The target is a phage tail assembly protein from an unclassified Ciceribacter.

Target sequence: MTDVIKYTLKSPVNLSSGVKLTEVTLREPEVGDMIAVEDSGGGETARVAHLLARMCDMDRADFALIKSRDAQAMKAKADKKWGNEEQDGGNSPS

Starting binder: SEEEIIKELEALLAMIENGENFREALKKALEIKERLEASGRETPPVRKIFRRIARVAARKRFANV

Computed backbone of the complex, before any changes:
Amino acid sequence: MTDVIKYTLKSPVNLSSGVKLTEVTLREPEVGDMIAVEDSGGGETARVAHLLARMCDMDRADFALIKSRDAQAMKAKADKKWGNEEQDGGNSPS
Amino acid sequence: SEEEIIKELEALLAMIENGENFREALKKALEIKERLEASGRETPPVRKIFRRIARVAARKRFANV
């Protein structure tokens, strides 16, 4: 992982553990994450949530507490940073 | 050989970009990655292709929503 996204929740959430979550750190997705997402079933929205949860290193039940506004913002930031092919390679054309 | 691995991974990347056999292409890519990690043969060019595979796949998932 060369870089991460730090994202501050607009709507902090209280996790089932009792922890109050105010900020998440998203890492670059890996091939294993993508397979796990594909194997989990569910619809397209559920798969996106699963992928974001893995990128945050959160279990899916906890991630499900995050509001849609925040999840969409996280998706947009991740897509912008890592959604183009080799842009984080630093030396690759993009 | 490394050259054959790169060619195979590039073919898998193309399948993922097209959406054809998306899940199977990802599974095969992971199998290759695990084999290379076990033998210590994951070189910088190969790592770069694995990163591209993961990013392209993630983009496909993000495009749904």

All structures and binding outcomes here were computed, not measured.

The first mutant combined R23→N in binder helix 2 with R51→Q and R52→Y in helix 3. These arginines had formed salt bridges with target D39, E28 and E85, respectively. Predicted engagement fell far below that of the starting design. All those bridges disappeared, although binder K27 took over at D39. Removing so much positive charge opposite an acidic surface probably hurt.

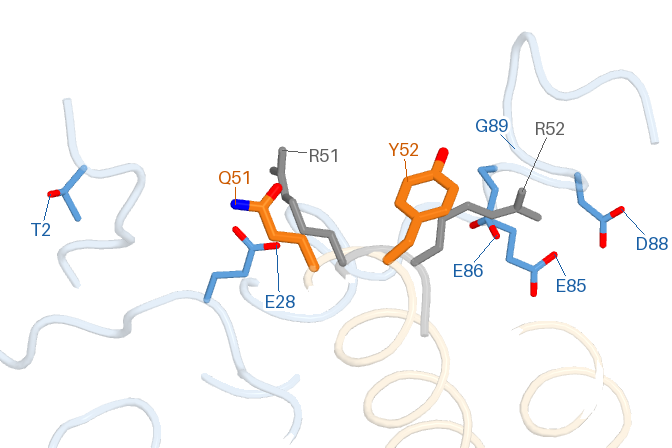
R52→Y and R51→Q near target E28 and E85, with old side chains in gray, new ones in orange and target residues in blue. Here and below, any dashes link polar atoms that lie close in one sampled model; the text goes by what most predictions agree on, which may be fewer bonds.

Next came K27→V, A57→L and R59→H. K27 had grazed target I35, while A57 rested against M34 and R59 against G83. The mutant was predicted to lose affinity. Those contacts persisted and H59 hydrogen-bonded to target D79, but binder R52 lost its bridge and R61 left target M34. The bulkier leucine may have displaced R61.

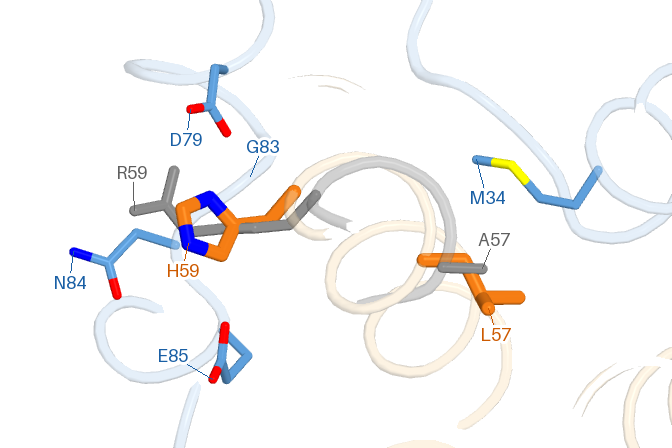
R59→H and A57→L near target M34, D79 and G83.

F22→Y, F50→A and R55→F were made together. F22 had touched target E38, F50 had brushed V31, and R55 had bridged to E28 and D88 while lying against W82. According to the prediction, binding was far worse. The complex could not be modelled reliably, so losing the R55 bridges was only one plausible cause.

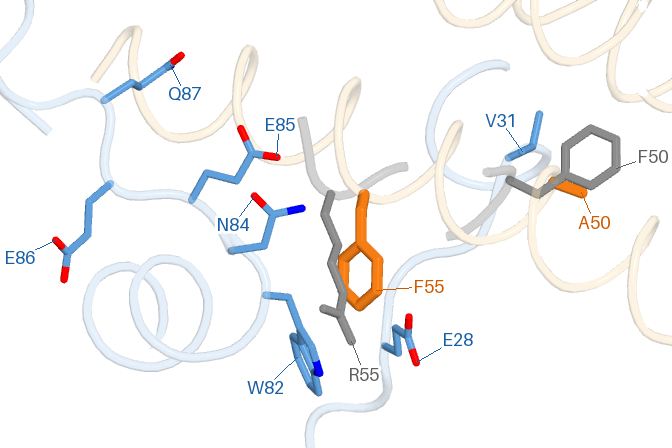
R55→F and F50→A near target E28, V31 and W82.

A58→M replaced a helix 3 alanine that touched target P29. Scoring suggested far better binding, and this became the running best. Methionine kept P29 and reached target L51, M55, A78 and W82. Its flexible, nonpolar side chain apparently filled a hydrophobic pocket that alanine left empty, outweighing the loss of a bridge between binder R61 and target E44.

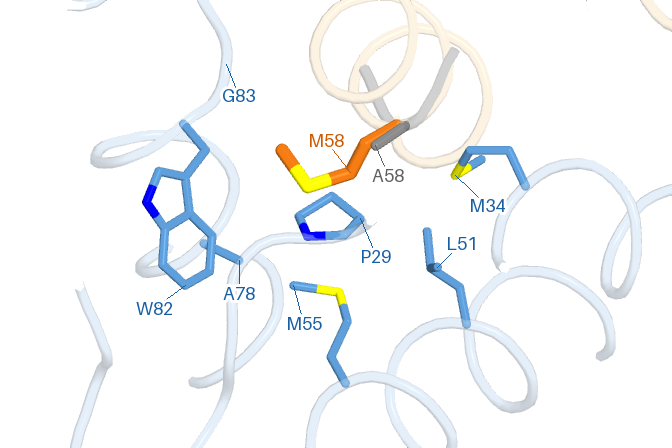
A58→M among target P29, L51, M55, A78 and W82.

On that background came L30→M, R59→M and F62→W. L30 had contacted target I35, R59 had touched G83, and F62 had sat among V48, L51, L52, K75, A78 and D79. Modelled engagement was reduced. M30 added target V31, M59 added D79, and W62 held most of the same site, but binder M58 lost target M55 and A78. The larger ring may have pushed M58 partly out of its pocket.

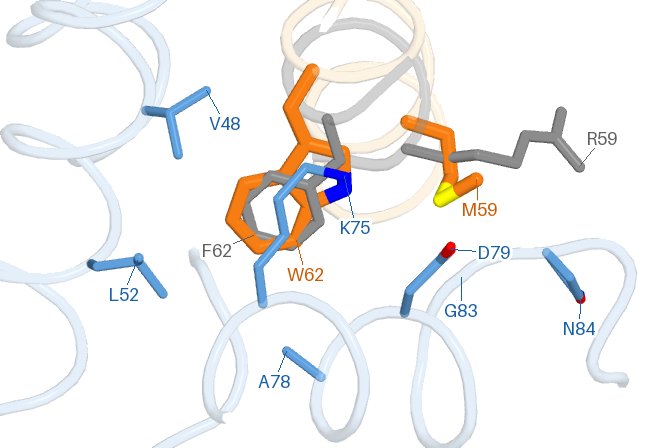
F62→W and R59→M near target V48, L52, K75 and G83.

R61→L changed an arginine that lay against target M34 and bridged to E38, close to the like-charged R47. This mutant was expected to bind more weakly. Leucine contacted target M34, R47, V48 and L51, but the bridge was gone and binder F62 lost target L52. The extra nonpolar contact apparently could not make up for that.

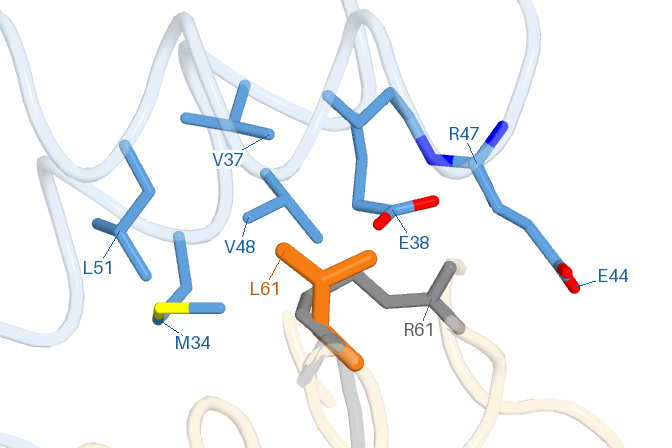
R61→L near target M34, E38, R47 and V48.

The next mutant carried R51→Y, R55→K and A57→E. Both arginines had paired with target E28, R55 also touched W82, and A57 lay against M34. The prediction put it far behind the running best. No dependable binding arrangement emerged. Lysine may have been a poor stand-in for R55, or glutamate unwelcome on this acidic face.

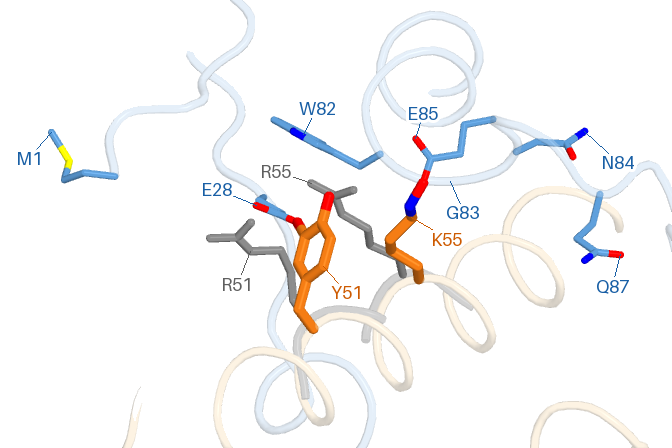
R55→K and R51→Y near target E28 and W82.

A14→S altered a helix 1 residue with no lasting target contact. Scoring suggested essentially unchanged binding. Serine also stayed clear of the target, which likely explained the indifference, and it was not kept.

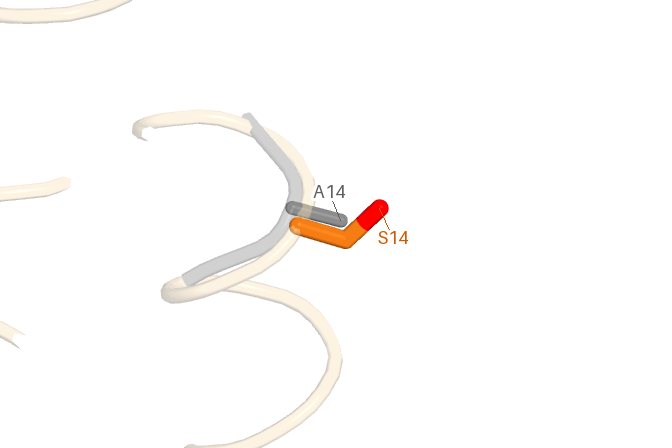
A14→S, with no target residue close enough to draw.

N64→A shortened a residue near the end of helix 3 that only brushed target E44. Predicted engagement was comparable, and the running best stood. Alanine settled against E44 and binder R61 regained its bridge there, while V65 lost a backbone hydrogen bond to target K75. These shifts may have cancelled out.

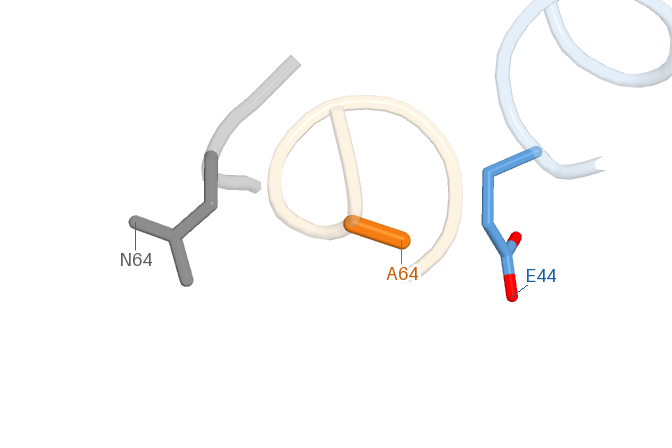
N64→A beside target E44, with the old binder laid onto the new pose.

F22→Y, K27→R and K60→V followed. F22 had rested on target E38, K27 had only skimmed I35 and D39, and K60 had no steady partner. The mutant was predicted to gain affinity and became the running best. Y22 kept E38, V60 remained out of contact, and R27 lay along I35 and bridged to D39. Binder R61 also reached target V48. Arginine's longer reach offered a likely explanation, though no substitution was tested alone.

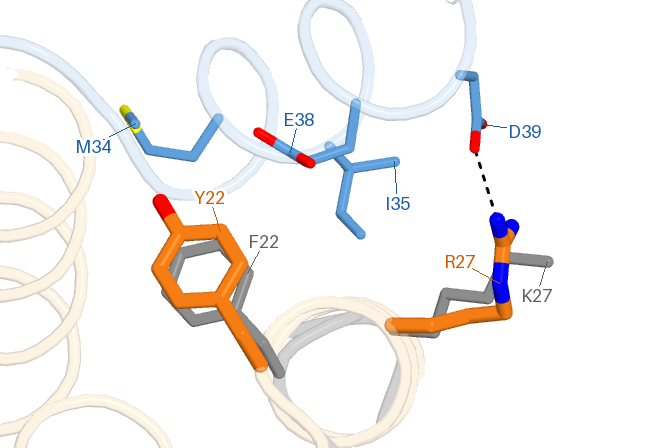
K27→R and F22→Y near target I35, E38 and D39.

With those carried forward, R51→M replaced an arginine that now bridged to target E28 and D88. According to the prediction, it bound about as well, and it was not adopted. Methionine merely grazed E28. The bridges seemed dispensable, perhaps because binder R55 served the same acidic patch.

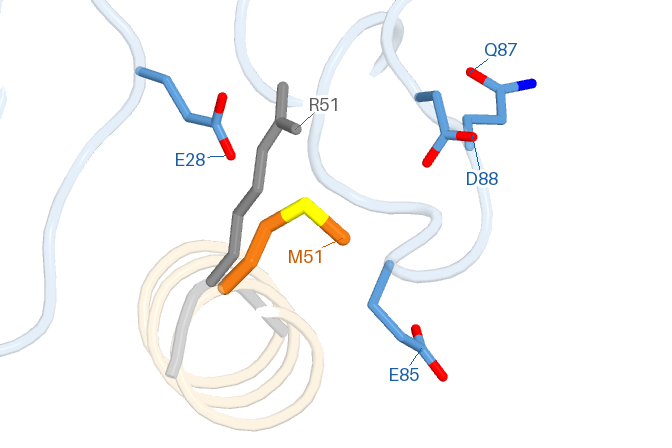
R51→M near target E28 and D88.

A57→G removed the methyl group resting on target M34. Scoring suggested little change, so alanine stayed. Glycine hardly reached M34, and binder F62 lost target A78, but neither contact appeared to matter much by itself.

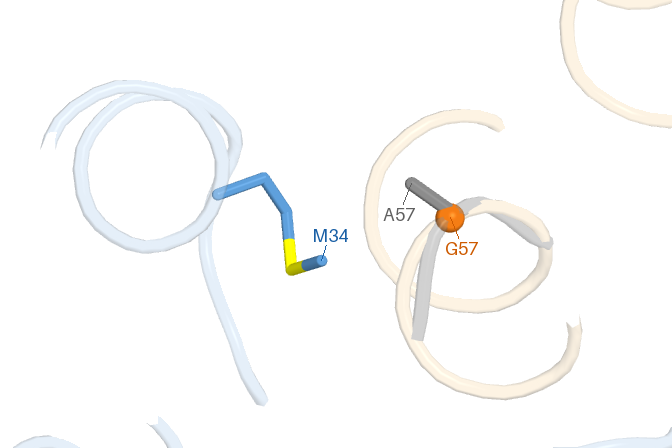
A57→G beside target M34.

A38→G changed a binder helix 2 position that made no regular contact with the target. Modelled engagement was similar, and the running best was retained. Glycine made no contact either, and its tendency to loosen helices did not show in the result.

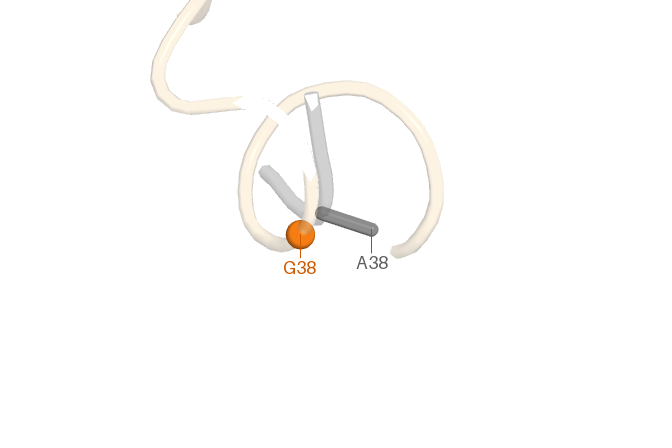
A38→G, with no target residue near enough to show.

R51→N put a short polar residue in place of the arginine paired with target E28 and D88. This mutant was expected to keep about the same affinity and was not carried forward. Asparagine scarcely touched E28. Together with R51→M, this suggested that the earlier losses involving R51 owed more to the accompanying substitutions, although the backgrounds differed.

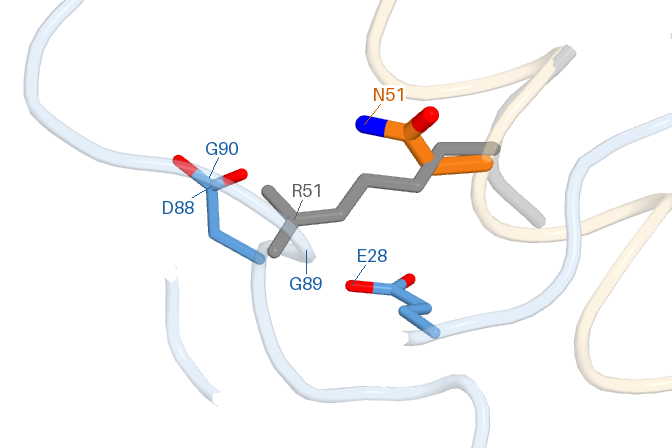
R51→N near target E28 and D88.

K48→D, R59→K and R61→L were then combined in helix 3. K48 had grazed target G89, R59 had hydrogen-bonded to the G83 backbone, and R61 had bridged to E38. The prediction was for weaker binding. D48 was out of contact, K59 lost the hydrogen bond, and L61 again traded its bridge for nonpolar contacts as binder F62 left target L52. The earlier result for R61→L alone suggested that it contributed here.

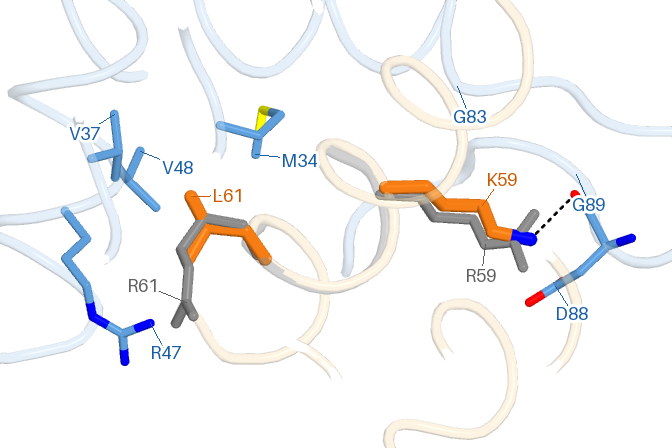
R61→L and R59→K near target M34, R47, V48 and G83.

Another mutant carried K48→N, A57→M and F62→Q. K48 had been at the fringe near target G89, A57 against M34, and F62 in the groove around V48, L51 and L52. Scoring suggested far poorer binding. N48 made no steady contact and M57 kept M34, but Q62 only skimmed target E44 and V48. New backbone hydrogen bonds from the binder's C-terminal end apparently could not compensate for vacating the hydrophobic groove.

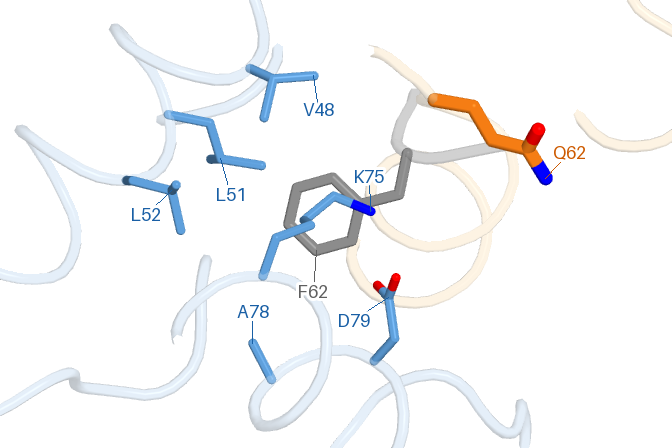
F62→Q near target V48, L51, L52, K75 and A78.

L26→N, R27→Y and I53→Q were tried together. L26 had covered target M34 and I35, R27 had bridged to D39, and I53 had leaned on V31. Predicted engagement dropped sharply. N26 largely withdrew, Y27 kept I35 but offered D39 a hydrogen bond in place of the bridge, and Q53 still touched V31. Putting polar amides against a nonpolar patch probably cost binding, as may the lost charge.

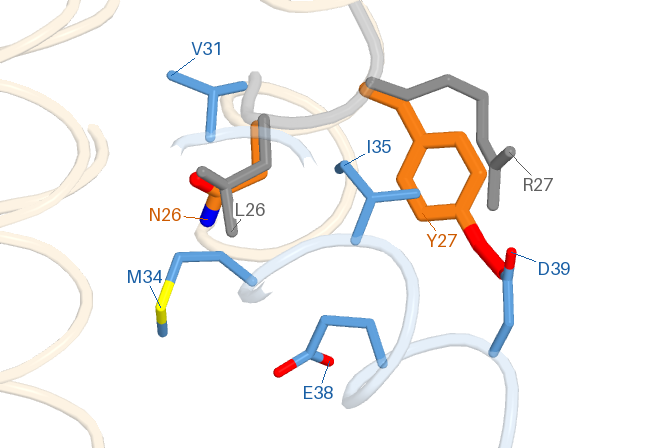
R27→Y and L26→N near target M34, I35 and D39.

The overall best design carried F22→Y, K27→R, A58→M and K60→V. It had a confidently modelled interface and was predicted to bind far better than the start.

Final binder: SEEEIIKELEALLAMIENGENYREALRKALEIKERLEASGRETPPVRKIFRRIARVAMRVRFANV

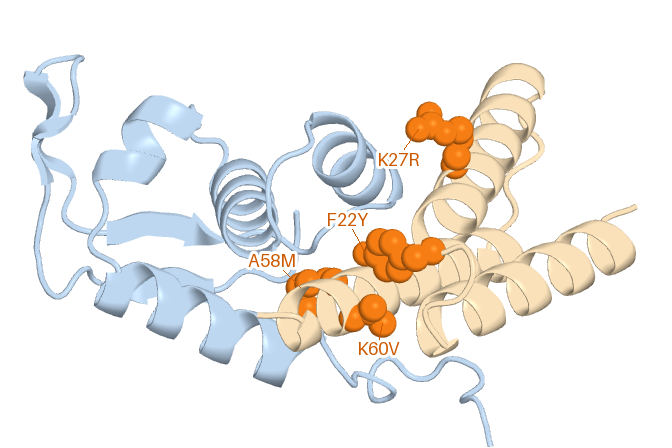
The final complex, with the target in pale blue, the binder in pale orange and side chains that differ from the start as orange spheres.

For this target, the predictions favor a hydrophobic anchor on binder helix 3. The clearest evidence is for methionine at 58, filling the pocket of target P29, L51, M55, A78 and W82. Beside it, phenylalanine at 62 occupies the groove by target V48 and L52, and mutants containing tryptophan or glutamine there fared worse. Nonpolar binder residues at 26, 30 and 53 cover target V31, M34 and I35, though the support for them comes only from combined substitutions.

Around that core, the predictions favor arginines facing the target's acids: binder R61 at E38, R23 and R27 at D39, and R55 at E28 and D88. Of these, only R61 was tested alone. Binder positions 14, 38, 51 and 64 tolerated the single substitutions tried. Position 57 is best kept small, since glycine was tolerated while larger residues appeared only in weaker-scoring mutants. The changes to avoid are leucine at 61, polar residues against the hydrophobic patches, and removing several positive charges at once.